# A helical minibinder against a DUF4326 domain

The binder covered a mixed surface on its target, a DUF4326 domain-containing protein from Actinomycetes: an alanine-rich helical face, with neighboring strands and loops bearing hydrophobic and acidic side chains. All structures and binding effects described here came from calculation, not experiment.

Target sequence: MSNERAASTVRAGGPRRVQLHRTRGWRKPPGVVVVARPSRWGNPFRLSGPDRVVDTLGDEPVVITCSRGASRATAVAMFRAALRDGELPFDGATVVAELSGHDLACWCPLLDADGAPVPCHADVLLEVANAGRPR

Starting binder sequence: MKKFSKKEKKEKKRRKKELMREIIYLQSMIHQLQKVIREMKKKKSKKSSEARDKVLQRLEMAYIHLKLMLQKAEEELQ

Folding the sequences together gives this model.
């Protein structure tokens, strides 16, 4: 498992989540796949405002109000369910075929200000893409 | 067959710690999702749309999936 607490679904020593940066001179490492919007891997459950998620899967966006600090975790849980339930423009087989073995990049920080892991839909993609590998 | 090796015993201990962390995470997520669903149901009592109904259904399915993951993790933990 990567870091077992925050990314309980990601194996330690395997593919990892990488944070994208906008600073001049920063470059995405070779072989890393961007899974942030607007890529097709992007999370359609967007964070908006304090403790809010916008569900953009349907024909019109719907705002979901969350408990303080819960919006990221809610968006990730919704992404996991949507992937499992066939509601995304790709399925688990496609995730395995295209993402297995790759580090995945998103804008989400890896850790918050207190050093606690920050959840991200990339964690779900890592888990699904690499689930068939030895534990 | 044959008894577990030292390597296999260490792997079982590692897996158990993994499961305990996963259970704590899932319990926290389930709790937070219950709150979201309850709040959304309250707001929906007077104003409803197909889009909001679909989102609520999606939230309830996410909740169900987390409960199933928790059940499986608890069964494996022993």
């Amino acid at each position: 498992m990567s870091n077992e607490r925050a990314a309980s679904t990601v194996r330690a020593g395997g593919p990892r989540r990488v944070q994208l940066h906008r600073t001049r001179g920063w470059r995405k490492p070779p072989g890393v796949v961007v899974v942030a919007r607007p890529s097709r891997w992007g999370n359609p459950f967007r964070l908006s405002g304090p403790d809010r998620v916008v569900d953009t899967l349907g024909d019109e966006p719907v705002v979901i109000t969350c408990s303080r600090g819960a919006s990221r975790a809610t968006a990730v849980a919704m992404f996991r369910a949507a992937l499992r339930d066939g509601e995304l423009p790709f399925d688990g087989a496609t995730v395995v075929a295209e993402l297995s073995g790759h580090d995945l990049a998103c804008w989400c920080p890896l850790l918050d200000a207190d050093g606690a892991p920050v959840p991200c839909h990339a964690d779900v993609l890592l888990e699904v893409a690499n689930a068939g590998r030895p534990r | 067959m044959k008894k577990f090796s030292k390597k296999e015993k260490k792997e079982k201990k590692r897996r158990k710690k993994e499961l305990m962390r996963e259970i704590i995470y899932l319990q926290s997520m389930i709790h937070q999702l219950q709150k979201v669903i309850r709040e959304m149901k309250k707001k929906k009592s007077k104003k409803s749309s197909e889009a909001r109904d679909k989102v609520l259904q999606r939230l309830e399915m996410a909740y169900i999936h987390l409960k199933l993951m928790l059940q499986k993790a608890e069964e494996e933990l022993q």

The binder's first helix met the target's Cys66, Ala70, Ala73 and Ala77, while its second ran from the target's strands to Arg84. Each variant was built on the reference, the best design up to that point. Residues are the binder's unless assigned to the target.

## 1. Positions 15, 52, 58 and 61

Changing arginine 15 to lysine, arginine 52 to leucine, arginine 58 to methionine and methionine 61 to glutamine left the starting design far ahead in predicted binding. No reliable pose emerged. Arg58 had formed salt bridges with the target's Asp55 and Glu87, which uncharged methionine could not replace.

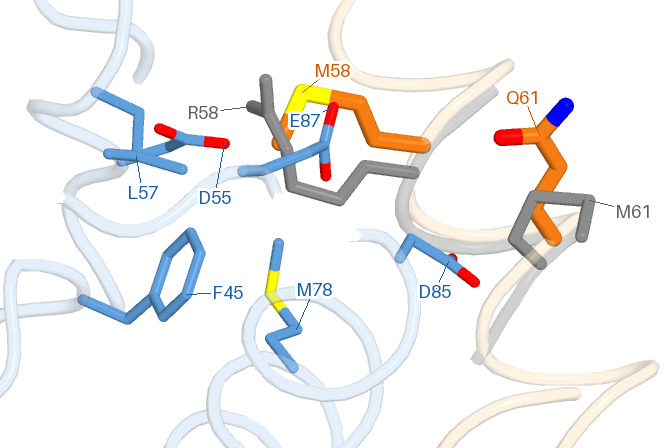
Arginine 58 to methionine and methionine 61 to glutamine, overlaid on the reference pose near target Asp55, Asp85 and Glu87, with old side chains gray, new ones orange and target residues blue. Throughout, dashed lines are the polar contacts of just the one model drawn; the text follows the consensus of the predictions, so the two can differ.

## 2. Positions 32, 35, 49 and 59

Glutamine 32 to arginine, lysine 35 to glutamine, serine 49 to aspartate and leucine 59 to isoleucine produced much weaker predicted binding. Arg32 still lay against target Ala70, and Ile59 met target Ile64 as well as Met78. Only glancing contacts at positions 35 and 49 disappeared, hardly explaining the drop.

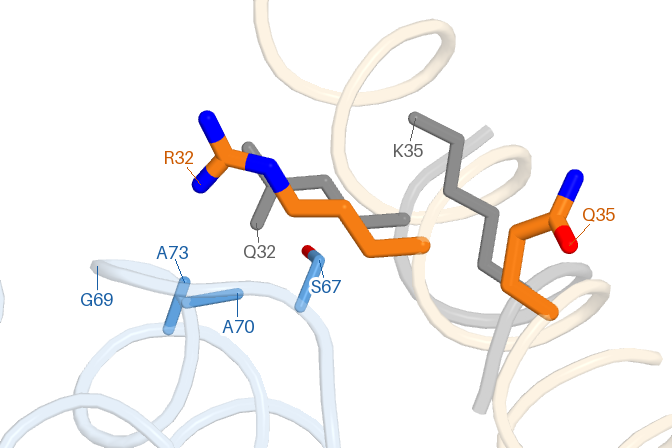
Glutamine 32 to arginine and lysine 35 to glutamine, near target Ser67 and Ala70.

## 3. Positions 21, 29, 51 and 55

With arginine 21 to tyrosine, methionine 29 to glutamine, alanine 51 to serine and valine 55 to threonine, predicted recognition improved, and this variant became the reference.

Threonine is shaped like valine but carries a hydroxyl. Thr55 kept the packing against the target's Asp55, Val62 and Ile64 and added a hydrogen bond to that aspartate, a plausible but unisolated source of the gain. Gln29 kept target Ala73 but lost Ala77, Ser51 only grazed the target, and Tyr21 made no lasting contact.

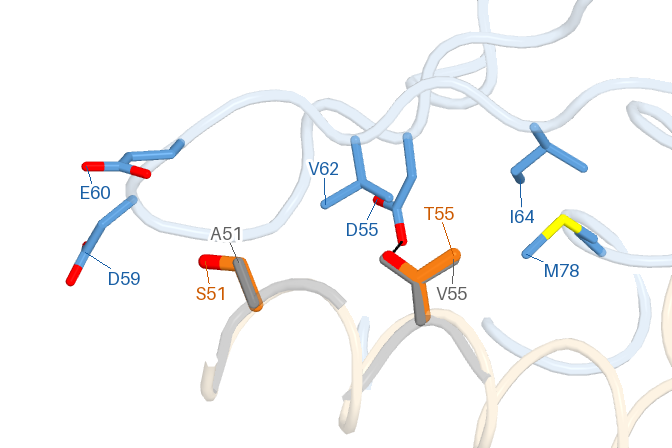
Valine 55 to threonine and alanine 51 to serine, near target Asp55, Glu60, Val62 and Ile64.

## 4. Positions 43, 51, 55 and 61

With lysine 43 to phenylalanine, serine 51 to alanine, threonine 55 to isoleucine and methionine 61 to phenylalanine, the modelled binder engaged the target far worse. Its placement was uncertain. Isoleucine removed the hydroxyl that had bonded to target Asp55 and added bulk; the other replaced residues had been peripheral.

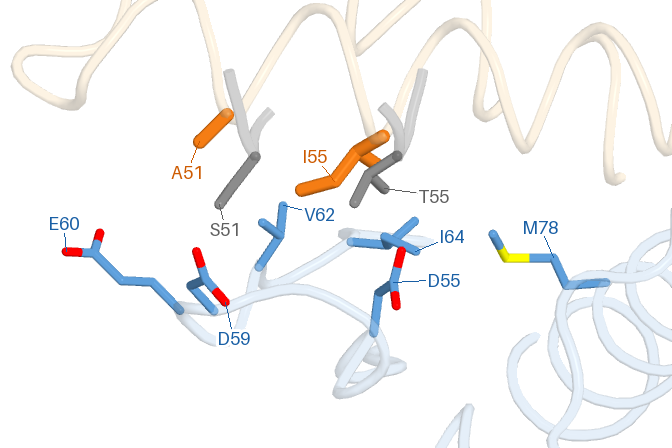
Threonine 55 to isoleucine and serine 51 to alanine, overlaid on the reference pose near target Asp55 and Glu60.

## 5. Positions 29, 52, 59 and 66

Predicted binding deteriorated sharply after changing glutamine 29 to tyrosine, arginine 52 to lysine, leucine 59 to asparagine and leucine 66 to alanine. No convincing complex formed. Leu59 had rested on target Met78, a greasy partner probably ill suited to asparagine's polar amide.

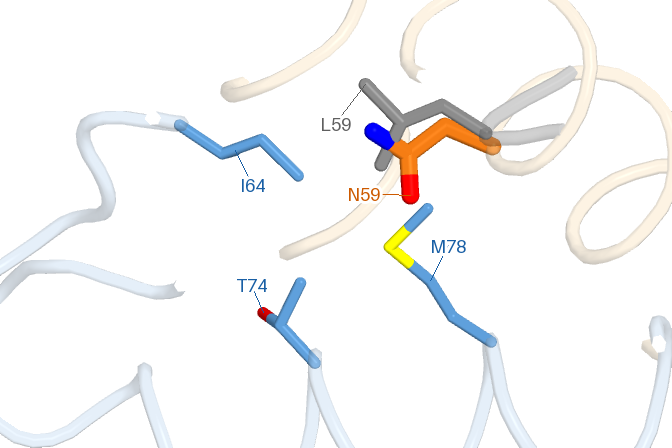
Leucine 59 to asparagine, overlaid on the reference pose near target Ile64 and Met78.

## 6. Positions 11, 51, 59 and 65

Calculations on glutamate 11 to leucine, serine 51 to arginine, leucine 59 to arginine and histidine 65 to tyrosine suggested far poorer binding, without a dependable pose. Arg59 may have forced a charge against target Met78. His65 had hydrogen-bonded to target Asp85, but the effect of replacing it could not be separated.

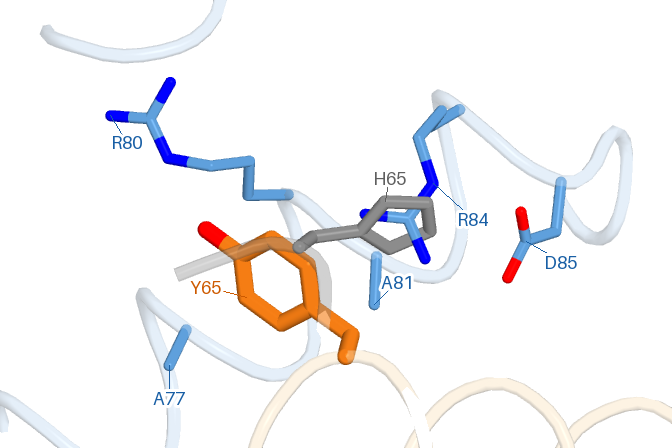
Histidine 65 to tyrosine, near target Ala81, Arg84 and Asp85.

## 7. Positions 52, 58, 59 and 66

After changing arginine 52 to alanine, arginine 58 to lysine, leucine 59 to isoleucine and leucine 66 to isoleucine, the reference remained much the better predicted binder.

The pose shifted. Lys58 kept the salt bridge to target Glu87 but lost target Asp55, Phe45 and Leu57, and Thr55 also lost that aspartate. New packing by Arg15 and Tyr25 evidently did not compensate. Charge alone may be insufficient at 58, where arginine's broad guanidinium group could span both acids.

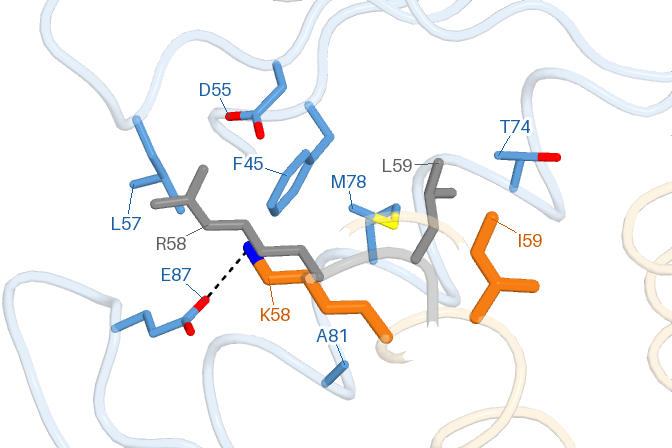
Arginine 58 to lysine and leucine 59 to isoleucine, near target Asp55, Met78 and Glu87.

## 8. Positions 14, 58, 59 and 65

Arginine 14 to alanine, arginine 58 to phenylalanine, leucine 59 to tryptophan and histidine 65 to asparagine greatly weakened predicted binding. The binder could not be placed reliably. Phenylalanine offered no charge to the target's acids, and tryptophan may have crowded target Met78.

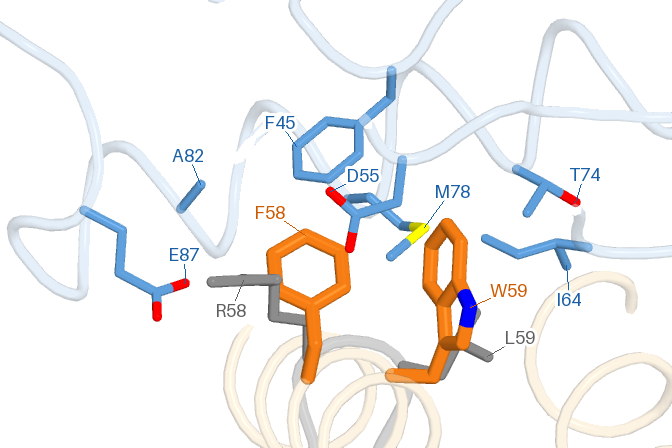
Arginine 58 to phenylalanine and leucine 59 to tryptophan, overlaid on the reference pose near target Asp55, Met78 and Glu87.

## 9. Positions 40, 52, 55 and 66

In the variant combining methionine 40 to phenylalanine, arginine 52 to glutamine, threonine 55 to leucine and leucine 66 to methionine, predicted recognition was much poorer, and the pose unresolved. Of the replaced residues, only Thr55 had made substantial contact, and leucine could not reproduce its hydrogen bond to target Asp55.

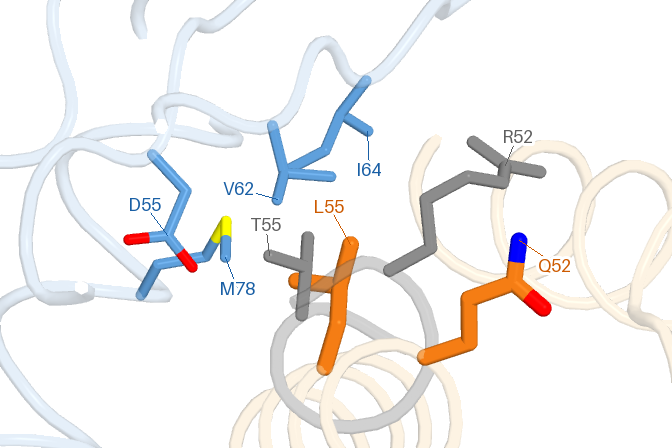
Threonine 55 to leucine and arginine 52 to glutamine, near target Asp55 and Val62.

## 10. Positions 11, 35, 62 and 66

With glutamate 11 to alanine, lysine 35 to tyrosine, alanine 62 to phenylalanine and leucine 66 to proline, modelled engagement was far worse. No trustworthy pose remained. Ala62 had sat against target Ala77, probably leaving little room for a ring, while proline, lacking a backbone amide hydrogen, could have disrupted the second helix.

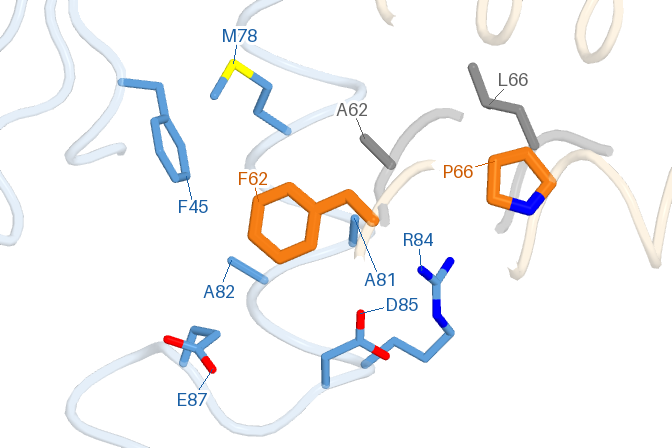
Alanine 62 to phenylalanine and leucine 66 to proline, near target Met78, Ala81 and Arg84.

## 11. Positions 25, 52, 55 and 69

Predicted binding fell steeply with tyrosine 25 to asparagine, arginine 52 to phenylalanine, threonine 55 to isoleucine and methionine 69 to valine. The arrangement of the complex was uncertain. Position 55 again lost its hydroxyl, and valine was perhaps too short to reach target Arg80 as Met69 had.

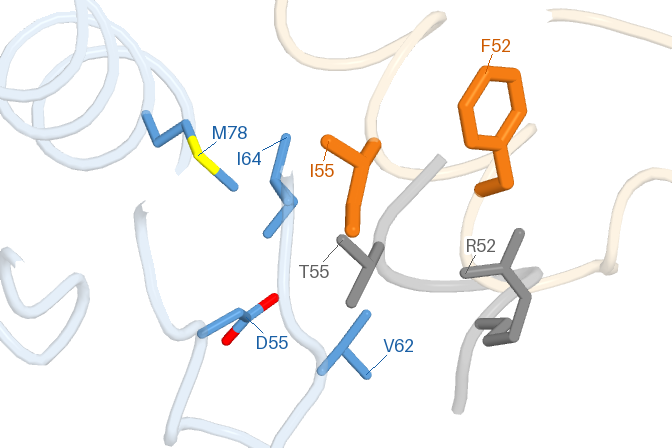
Threonine 55 to isoleucine and arginine 52 to phenylalanine, near target Asp55 and Val62.

## 12. Positions 32, 51, 58 and 62

Modelling glutamine 32 to tyrosine, serine 51 to glutamate, arginine 58 to tyrosine and alanine 62 to arginine suggested much poorer binding, with no credible pose. Tyr58 could not form salt bridges, Arg62 probably crowded target Ala77, and Glu51 may have repelled target Asp59 and Glu60.

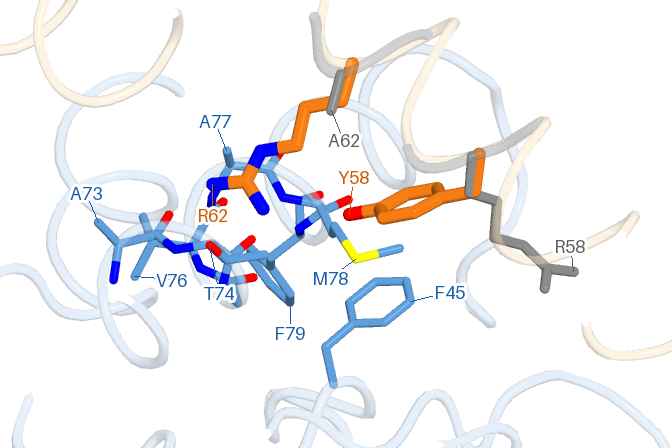
Arginine 58 to tyrosine and alanine 62 to arginine, overlaid on the reference pose near target Phe45, Ala77 and Met78.

## 13. Positions 1, 3, 52 and 57

Changing methionine 1 to glutamine, lysine 3 to proline, arginine 52 to lysine and glutamine 57 to arginine roughly matched the reference in predicted binding, and did not replace it. Positions 1, 3 and 57 stayed clear of the target. Lys52 packed against target Val62 and Gln32 gained a hydrogen bond to target Ser67, without evident benefit. Lys52 was thus an unlikely sole cause of variant 5's decline.

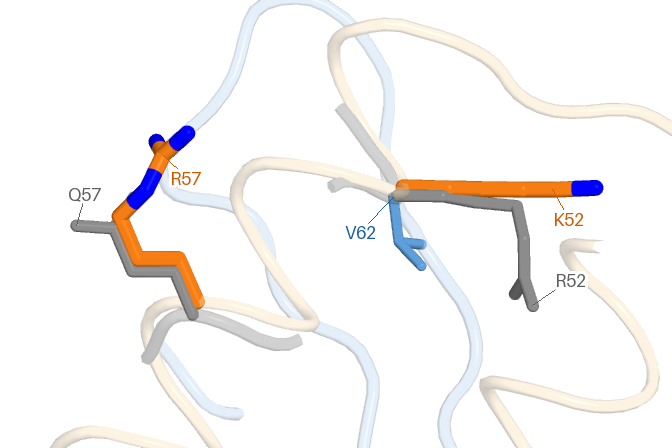
Arginine 52 to lysine and glutamine 57 to arginine, with target Val62.

## 14. Positions 1, 22, 32 and 65

Methionine 1 to glutamine, glutamate 22 to methionine, glutamine 32 to asparagine and histidine 65 to tyrosine produced tighter predicted binding, making this the new reference.

Gln32 had simply rested on target Ala70. The shorter Asn32 hydrogen-bonded to target Ser67, including its backbone, and to target Thr74, probably because its amide was better positioned. Tyr65 preserved histidine's packing against target Ala81, Arg84 and Asp85 and the hydrogen bond to Asp85, so tyrosine alone was unlikely to explain variant 6. Tyr25 and Leu66 settled onto target Ala73 and Ala77, respectively, while Gln1 and Met22 made no lasting contact. No substitution was tested alone.

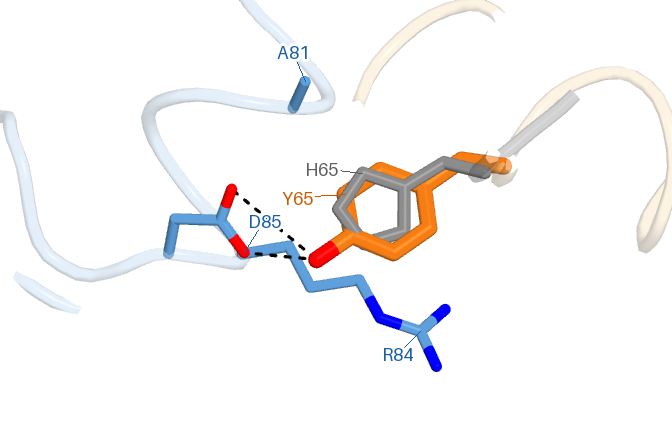
Histidine 65 to tyrosine, beside target Ala81, Arg84 and Asp85.

## 15. Positions 36, 58, 59 and 66

With valine 36 to isoleucine, arginine 58 to glutamine, leucine 59 to glycine and leucine 66 to valine, predicted recognition was far poorer than the new reference's. No clear pose emerged. Gln58 lacked the charge for salt bridges, and glycine, a poor helix former, removed the side chain that had met target Ile64 and Met78.

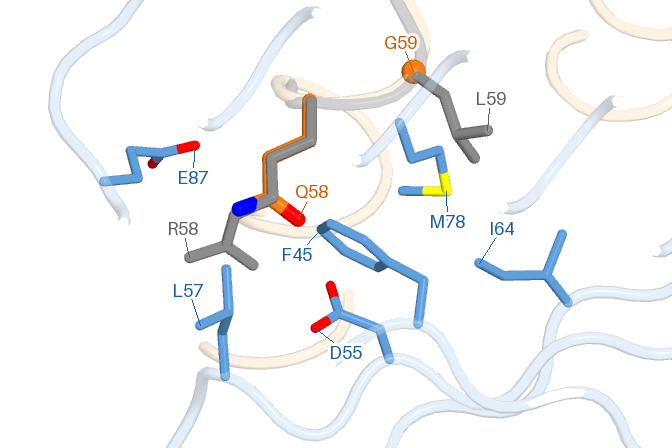
Arginine 58 to glutamine and leucine 59 to glycine, overlaid on the reference pose near target Asp55, Met78 and Glu87.

## 16. Positions 7, 11, 49 and 58

With lysine 7 to glutamine, glutamate 11 to threonine, serine 49 to asparagine and arginine 58 to isoleucine, the target was engaged far worse in the model, and placement was unreliable. The first three positions had made little or no contact, so this variant pointed most directly to Arg58 and its salt bridges.

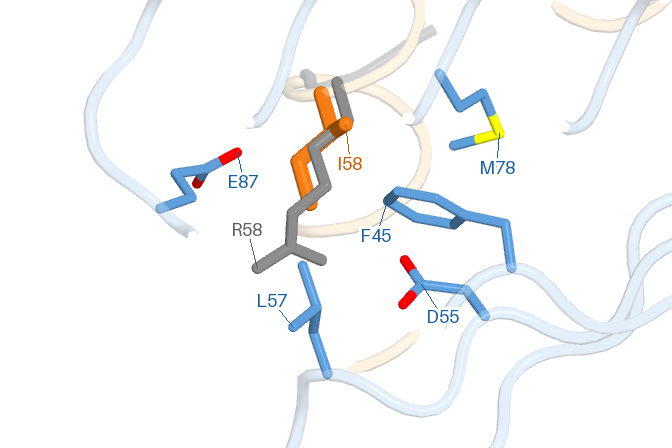
Arginine 58 to isoleucine, overlaid on the reference pose near target Phe45, Asp55, Leu57 and Glu87.

## 17. Positions 25, 58, 59 and 62

Predicted binding deteriorated greatly with tyrosine 25 to glutamate, arginine 58 to glutamine, leucine 59 to alanine and alanine 62 to glutamate. The pose was indeterminate. Besides losing the salt bridges and trimming position 59, the variant put acids where nonpolar groups had met target Ala73 and Ala77, probably an unfavorable exchange.

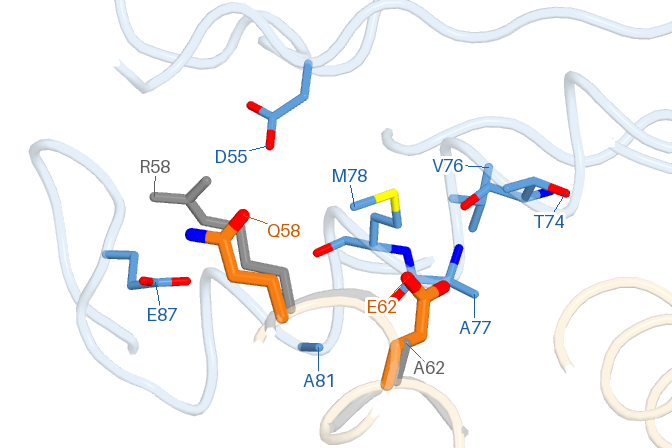
Arginine 58 to glutamine and alanine 62 to glutamate, overlaid on the reference pose near target Asp55, Ala77 and Glu87.

## 18. Positions 6, 36, 54 and 66

Calculations on lysine 6 to glutamate, valine 36 to alanine, lysine 54 to glycine and leucine 66 to phenylalanine suggested poorer binding. Ala36 lost valine's packing against target Cys66, Tyr25 left target Ala73, and Asn32 lost its bonds to target Thr74 and the Ser67 backbone. Phe66 additionally reached target Arg80, and Lys35, Glu39 and Met40 gained packing, apparently too little compensation.

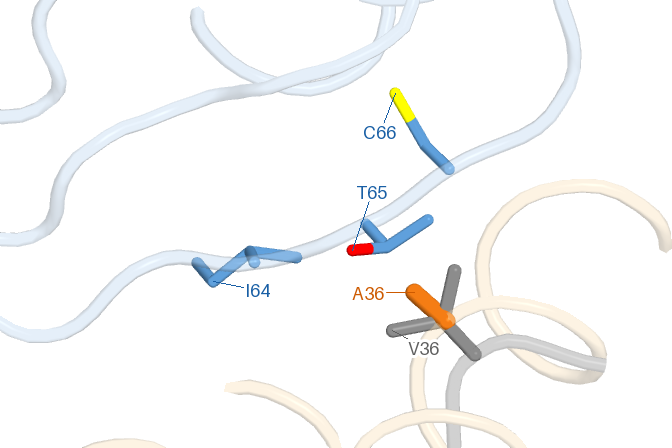
Valine 36 to alanine, near target Ile64, Thr65 and Cys66.

## 19. Positions 36, 58, 65 and 66

Changing valine 36 to phenylalanine, arginine 58 to methionine, tyrosine 65 to valine and leucine 66 to isoleucine left the reference far ahead as a predicted binder. No well-defined complex emerged. Met58 could not pair with the target's acids, Val65 could not hydrogen-bond to target Asp85, and Phe36 may have crowded target Cys66.

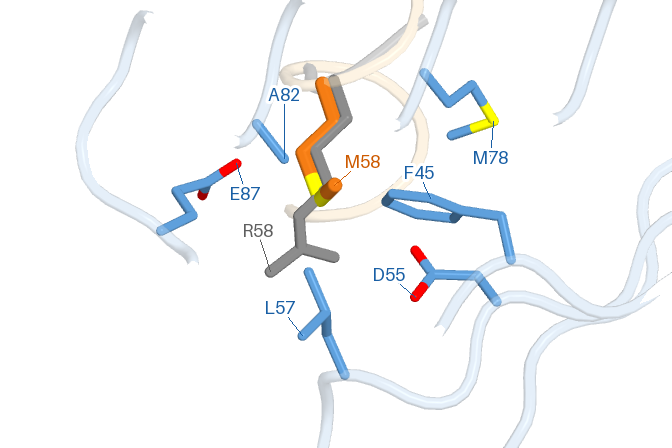
Arginine 58 to methionine, overlaid on the reference pose near target Asp55 and Glu87.

## What the target wants from a binder

Variant 14, which retained variant 3's substitutions, was the best design, with a confidently modelled interface and far better predicted binding than the start.

Final binder sequence: QKKFSKKEKKEKKRRKKELMYMIIYLQSQIHNLQKVIREMKKKKSKKSSESRDKTLQRLEMAYIYLKLMLQKAEEELQ

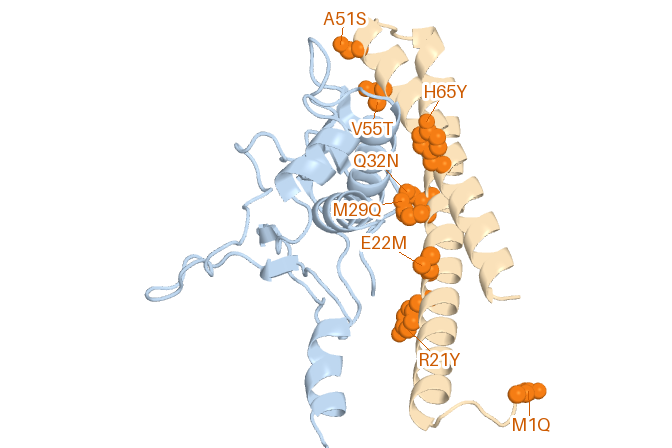
The final complex, with the target pale blue, the binder pale orange and side chains differing from the start as orange spheres.

The predictions favored arginine at 58, bridging target Asp55 and Glu87, and leucine at 59, against target Ile64 and Met78. Every variant replacing either fared far worse, although always alongside other substitutions. They also favored compact hydrogen-bonding side chains: Thr55 for target Asp55, and Asn32 for target Ser67 and Thr74. At 65, tyrosine or histidine supplied both a packing ring and a bond to target Asp85.

Close packing completed the modelled interface: Tyr25 and Gln29 on target Ala73, Val36 on target Cys66, Ala62 and Leu66 on target Ala77, and Met69 on target Arg80. The predictions argued against larger hydrophobic residues at 55, bulk or charge at 62, resizing Val36, proline within the second helix and, most consistently, losing Arg58 or Leu59.